Scientist: The target is peptide methionine sulfoxide reductase from Actinomycetes, possibly just one domain of it.

Target sequence: MGVRSASLSALVERIPEGWTRAIYNGRTYGLARTTRADGKSTTIFAEELGGTDLISANVYLTVAAEHLRACEMPAAKVLAFLRAWTPA

Starting minibinder: MTALEIVRETMEKYKKIVVEKLGFKVKFSYEDEFSPDDVVGYIAFEKPKGRITVNVYALDGELYVDIAQ

Structure prediction before any mutation:
Amino acid sequence: MGVRSASLSALVERIPEGWTRAIYNGRTYGLARTTRADGKSTTIFAEELGGTDLISANVYLTVAAEHLRACEMPAAKVLAFLRAWTPA
Amino acid sequence: MTALEIVRETMEKYKKIVVEKLGFKVKFSYEDEFSPDDVVGYIAFEKPKGRITVNVYALDGELYVDIAQ
């Protein structure tokens, strides 16, 4: 069953502000959301606990558009994480 | 000044301070102009131990600068 079209804002809304523990691909991450610029910018950082995997990105929500900018990694890697992580 | 010019000037100002005064190196940076009024910039700085990030946002007619470790 194919599904999609969760917006960037919807994906960000799943993440509690501050730090939380997340499960992704059977591994545990520390996942952090920091909201800035009166909600117009969100920094997302996840670090695999006991491993080396990282997710790093900024999400910008303006009146005109939603934009994802991955930091030193493909945007697809970030999106896969954002779509699939679950609370630990 | 345009939003793009403001963001670029601000990023260069912080880049000089963080590199020249604090001894970090630029690890990664970008700037994006989503529209003439919506421009963002990001710089990640590193030392062997320690990290600084600088975010500059010119969005919806407002300017924000965030510095974090």

All structures and binding effects here are predictions, not measurements.

The first round is N55->S, at a position in the binder's third strand with no steady target contact. Is it worth it?

Colleague: Probably not; binding is predicted to fall. Serine only grazes target R36, and although binder D32 gains packing on target R69, the contacts don't explain the decline. N55 stays.

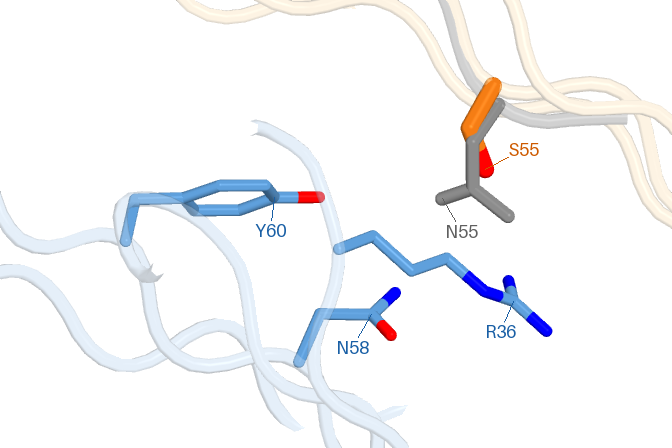
N55->S near target R36, N58 and Y60, with the old side chain gray, the new one orange and target residues blue. Dashes in these pictures mark polar contacts in a single prediction; the description keeps to bonds found in a majority of the models.

Scientist: Binder V40, in the second strand, rests against target Y60. Is V40->I favourable?

Colleague: No, it is predicted to be unfavourable. Isoleucine still meets target Y60, but binder Y30 stops packing against that ring. The extra methyl group may crowd a shared surface, so valine stays.

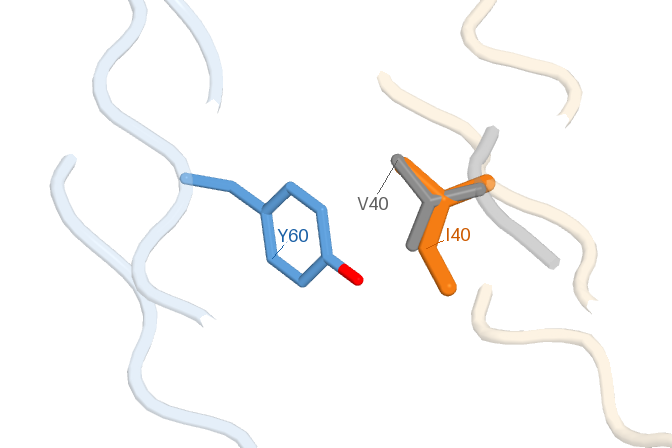
V40->I with target Y60.

Scientist: Binder D32, in the first strand, forms a salt bridge with target R69. Does D32->F make the association less stable?

Colleague: No, predicted stability is about the same. Phenylalanine lies against R69, perhaps replacing charge attraction with packing. Binder D38 gains a hydrogen bond to target T62, while binder K27 and F28 lose their contacts around target E72. The mutation isn't kept.

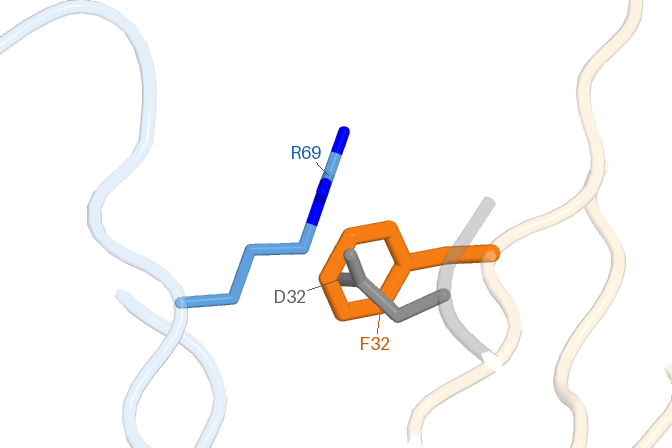
D32->F with target R69.

Scientist: Would D38->N/V40->I/D66->E raise or lower binding? These binder strand residues touch target T62, Y60 and R36, respectively.

Colleague: Lower it sharply, by prediction. No reliable bound arrangement emerges, so there are no new contacts to interpret. V40->I was unfavourable alone, but I can't apportion this larger loss. We keep the starting design.

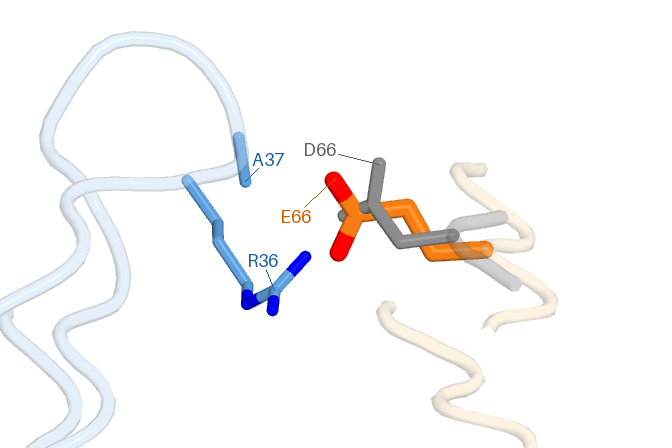
D66->E with target R36 and A37.

Scientist: Characterise F34->E/L59->Q/A68->I. On the binder's strands, F34 packs against target Y60 and H67, L59 meets target K40, and A68 grazes target R36.

Colleague: Severely impaired binding is predicted, again without a trustworthy placement on the target. Making two hydrophobic contacts polar could be costly, though no mutation is isolated. None is kept.

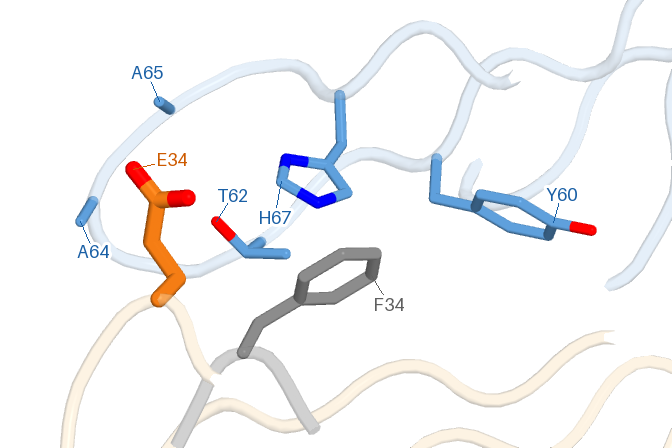
F34->E with target Y60, T62 and H67 among the nearby residues.

Scientist: Does K27->R/F34->I/Y42->F make the binder stick better? First-strand K27 pairs with target E72, F34 covers target Y60 and H67, and second-strand Y42 touches target C71.

Colleague: No, predicted binding stays roughly where it was. Arginine preserves the salt bridge and isoleucine the packing, while F42 only brushes target N58. Binder D32 and D38 gain hydrogen bonds to target H67 and T62, respectively, so gains may offset losses. The starting design stands.

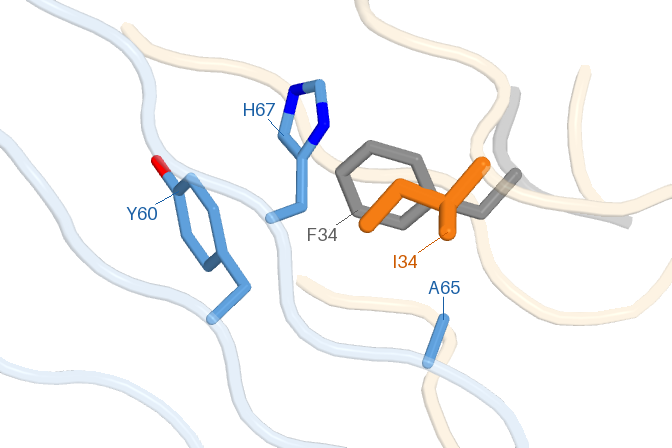
F34->I with target Y60, A65 and H67.

Scientist: Binder F28, in the first strand, lies against target C71 and E72. Is F28->K worth it?

Colleague: Probably, yes; a gain in binding is predicted. Lysine hardly touches E72. Binder F34 gains packing on target R69 and binder D38 bonds to target T62, but binder K27 loses its salt bridge and Y30 its hydrogen bonds. A positive charge may suit the acidic E72 nearby, though the contacts offer no clear explanation. This becomes the running best.

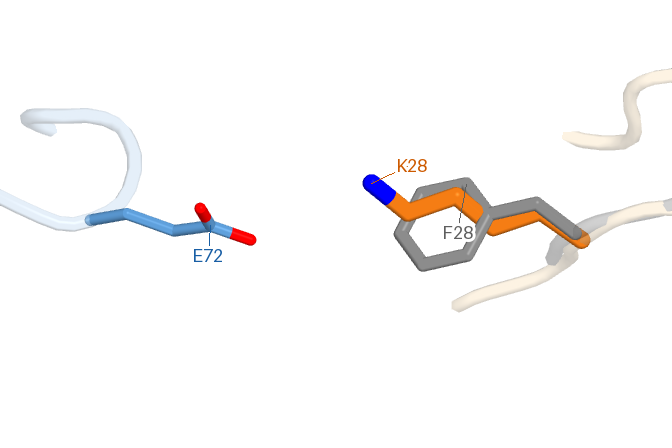
F28->K near target E72, with the old binder overlaid on the new pose.

Scientist: Is D37->N favourable? That binder loop residue has no steady target contact.

Colleague: It is predicted to be neutral. Asparagine makes no lasting contact either, so the charge here probably matters little. D37 stays.

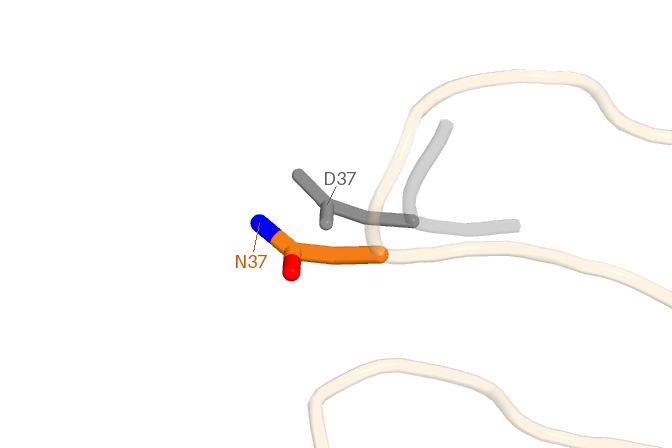
D37->N, with no target residue close enough to draw.

Scientist: Does A3->F/G41->I/A44->V make the association less stable? Binder A3 is in the helix, the others are in the second strand, and none steadily touches the target.

Colleague: No, the modelled association becomes more stable. Only V44 reaches the target, grazing C71. Binder Y30 regains hydrogen bonds to target N58 and Y60, and binder K28 packs against target E72, while a few contacts elsewhere disappear. Isoleucine and valine favour strands and might steady the binder's sheet, but no single mutation can take credit. All three join the running best.

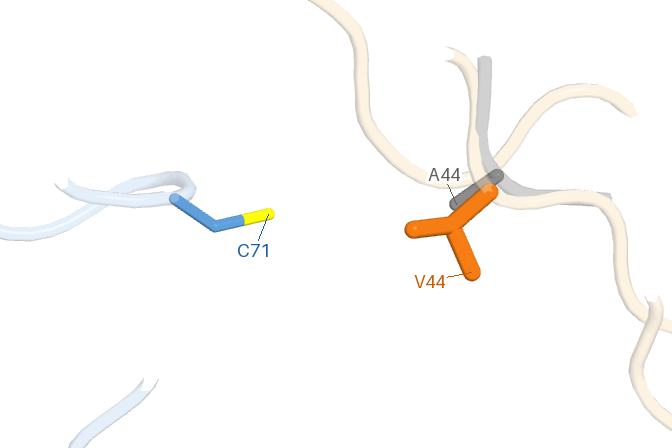
A44->V near target C71, with the old binder overlaid on the new pose.

Scientist: Binder N55 now hydrogen-bonds to target Y60. Relative to the running best, would N55->D raise or lower binding?

Colleague: Lower it, most likely, according to the prediction. Aspartate loses that bond and only skims target N58 and Y60, though new hydrogen bonds form elsewhere. With serine also unfavourable earlier, the site seems to prefer asparagine's neutral amide, which we keep.

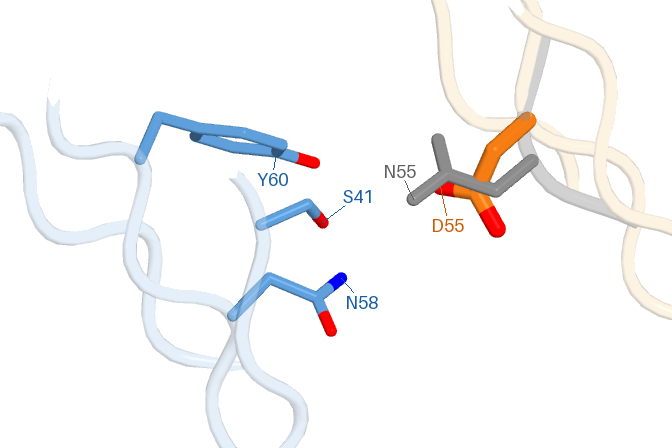
N55->D with target S41, N58 and Y60.

Scientist: Characterise K28->L/Y30->H/E31->Q, all in the binder's first strand. K28 touches target C71 and E72, Y30 bonds to target N58 and Y60 and packs against Y60 and R69, and E31 brushes R69.

Colleague: Greatly impaired binding is predicted. None of the replacements holds a steady contact, and binder N55 loses its bond to target Y60. Losing tyrosine's ring and hydroxyl is a plausible cause, but isn't isolated. All three are dropped.

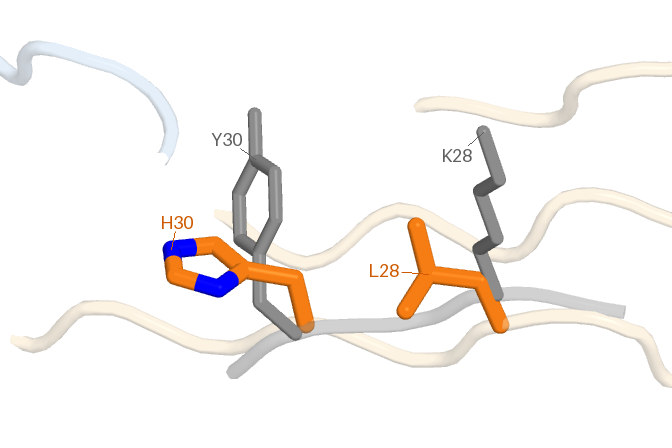
Y30->H/K28->L, with the old binder overlaid on the new pose and no target residue close enough to draw.

Scientist: Binder Y42 packs against target C71. Does Y42->F alone make the binder stick better?

Colleague: No, it makes predicted binding worse. Phenylalanine only grazes target N58, Y60 and C71, suggesting that the hydroxyl helps seat the ring. The earlier neutral combination may have masked this cost. Y42 stays.

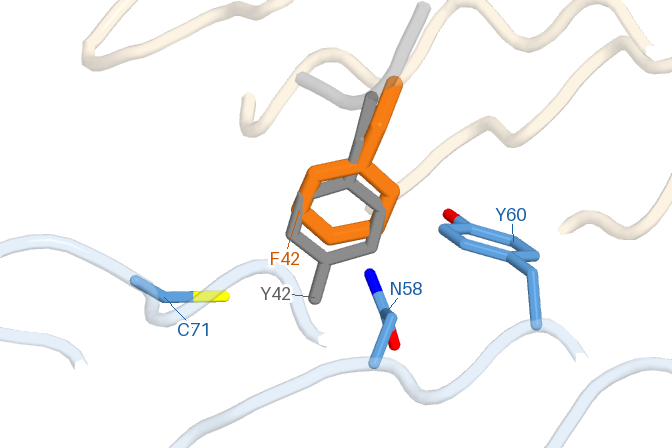
Y42->F with target N58, Y60 and C71.

Scientist: Binder loop residue D60 forms a salt bridge with target K40, touches target T62 and V63, and hydrogen-bonds to V63's backbone. Is D60->Y worth it?

Colleague: Probably, yes; binding is predicted to rise. Tyrosine gives up the salt bridge but packs against all three residues and retains the backbone bond. Its broad ring probably covers their nonpolar parts better. Binder Y30, F34 and V44 also gain contacts, while K28 and L59 lose some. This is the new running best.

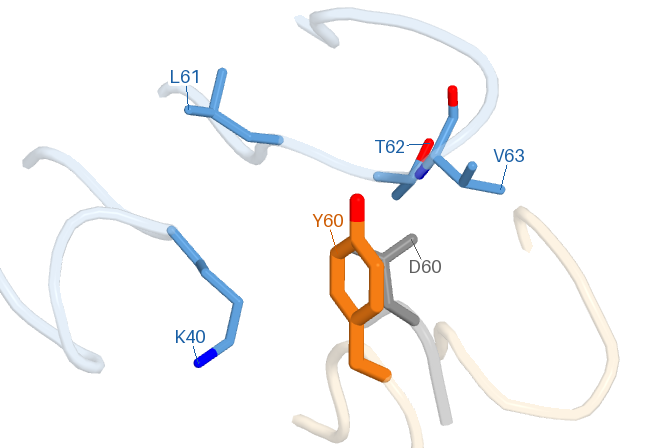
D60->Y with target K40, L61, T62 and V63.

Scientist: Is Y30->H/F34->V/E62->R favourable? Binder Y30 contacts target N58, Y60, R69 and C71, and F34 covers target Y60, T62, H67 and R69. Fourth-strand E62 pairs with target K40 but sits near negatively charged target D38.

Colleague: No, it is predicted to be strongly unfavourable. Binder H30 and R62 have no steady contacts. V34 still packs against target Y60 and H67 and makes a backbone hydrogen bond with R69, but other binder contacts with target C71 and E72 vanish. Both combinations containing Y30->H fare badly, which implicates it without proof. Nothing carries forward.

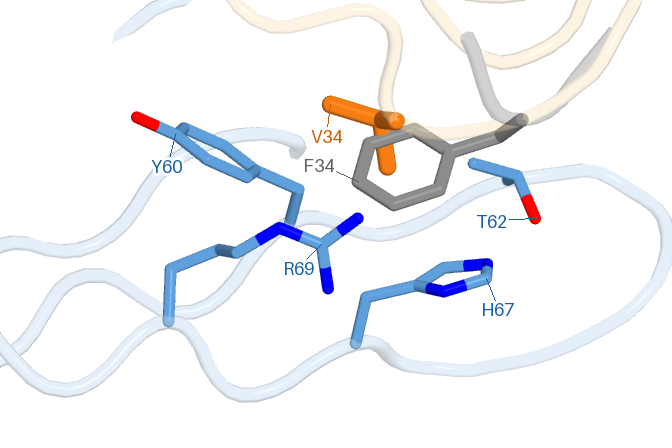
F34->V with target Y60, T62, H67 and R69.

Scientist: Binder Y64, in the fourth strand, packs against target A37 and K40 and hydrogen-bonds to K40. Does Y64->L make the association less stable?

Colleague: Yes, much less stable in the prediction. Leucine keeps only the A37 contact, and the distant binder residue R51 loses its bond to target S56. Tyrosine's reach and hydroxyl probably secure K40 as leucine cannot, so it stays.

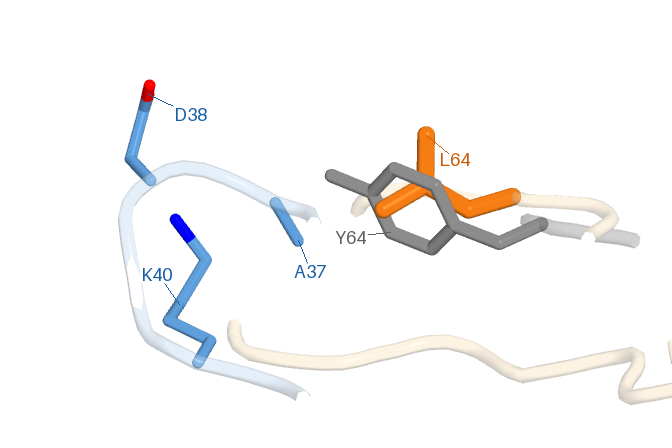
Y64->L with target A37, D38 and K40.

Scientist: Binder D32 both packs against and forms a salt bridge with target R69. Would D32->E raise or lower binding?

Colleague: Neither; predicted binding is essentially unchanged. Glutamate keeps both interactions, probably because the flexible arginine accommodates its extra length. D32 stays.

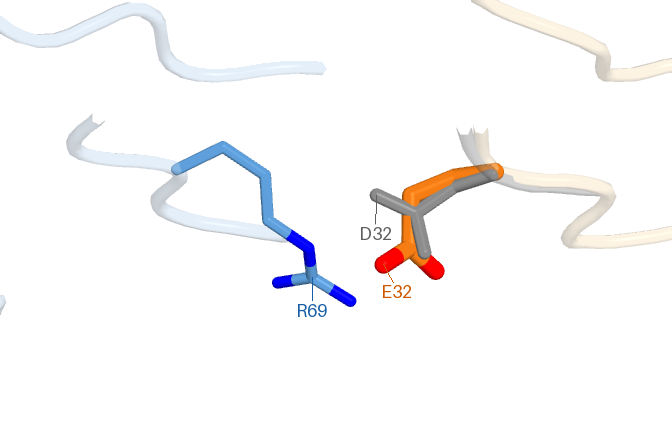
D32->E with target R69.

Scientist: Which design is best overall, and what does this target want?

Colleague: The best carries A3->F/F28->K/G41->I/A44->V/D60->Y. It is predicted to bind far better than the start, with a confidently modelled interface.

Final sequence: MTFLEIVRETMEKYKKIVVEKLGFKVKKSYEDEFSPDDVVIYIVFEKPKGRITVNVYALYGELYVDIAQ

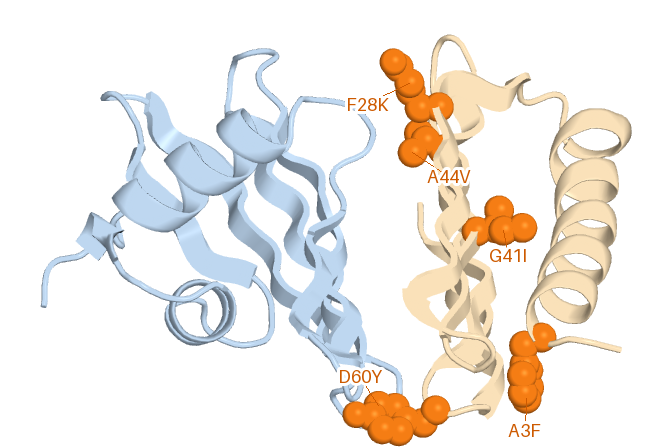
The final complex, with the target pale blue, the binder pale orange and side chains that differ from the start as orange spheres.

The predictions favour a binder sheet that surrounds target Y60 with binder Y30, a hydrophobic residue at 34, compact V40 and the amide of N55. They favour tyrosines at binder 60 and 64 around target K40, and at binder 42 beside target N58 and C71. Binder K27 and R51 complement target E72, with lysine preferred over phenylalanine at nearby binder 28. Binder E62 and D66 pair with target K40 and R36, while binder 32 accepts either acid or phenylalanine against target R69.

The predictions argue against enlarging binder V40, replacing N55 with serine or aspartate, removing Y42's hydroxyl, or swapping Y64 for leucine. Histidine at binder 30 and a charge at 34 also look risky, though that evidence comes only from combined mutations.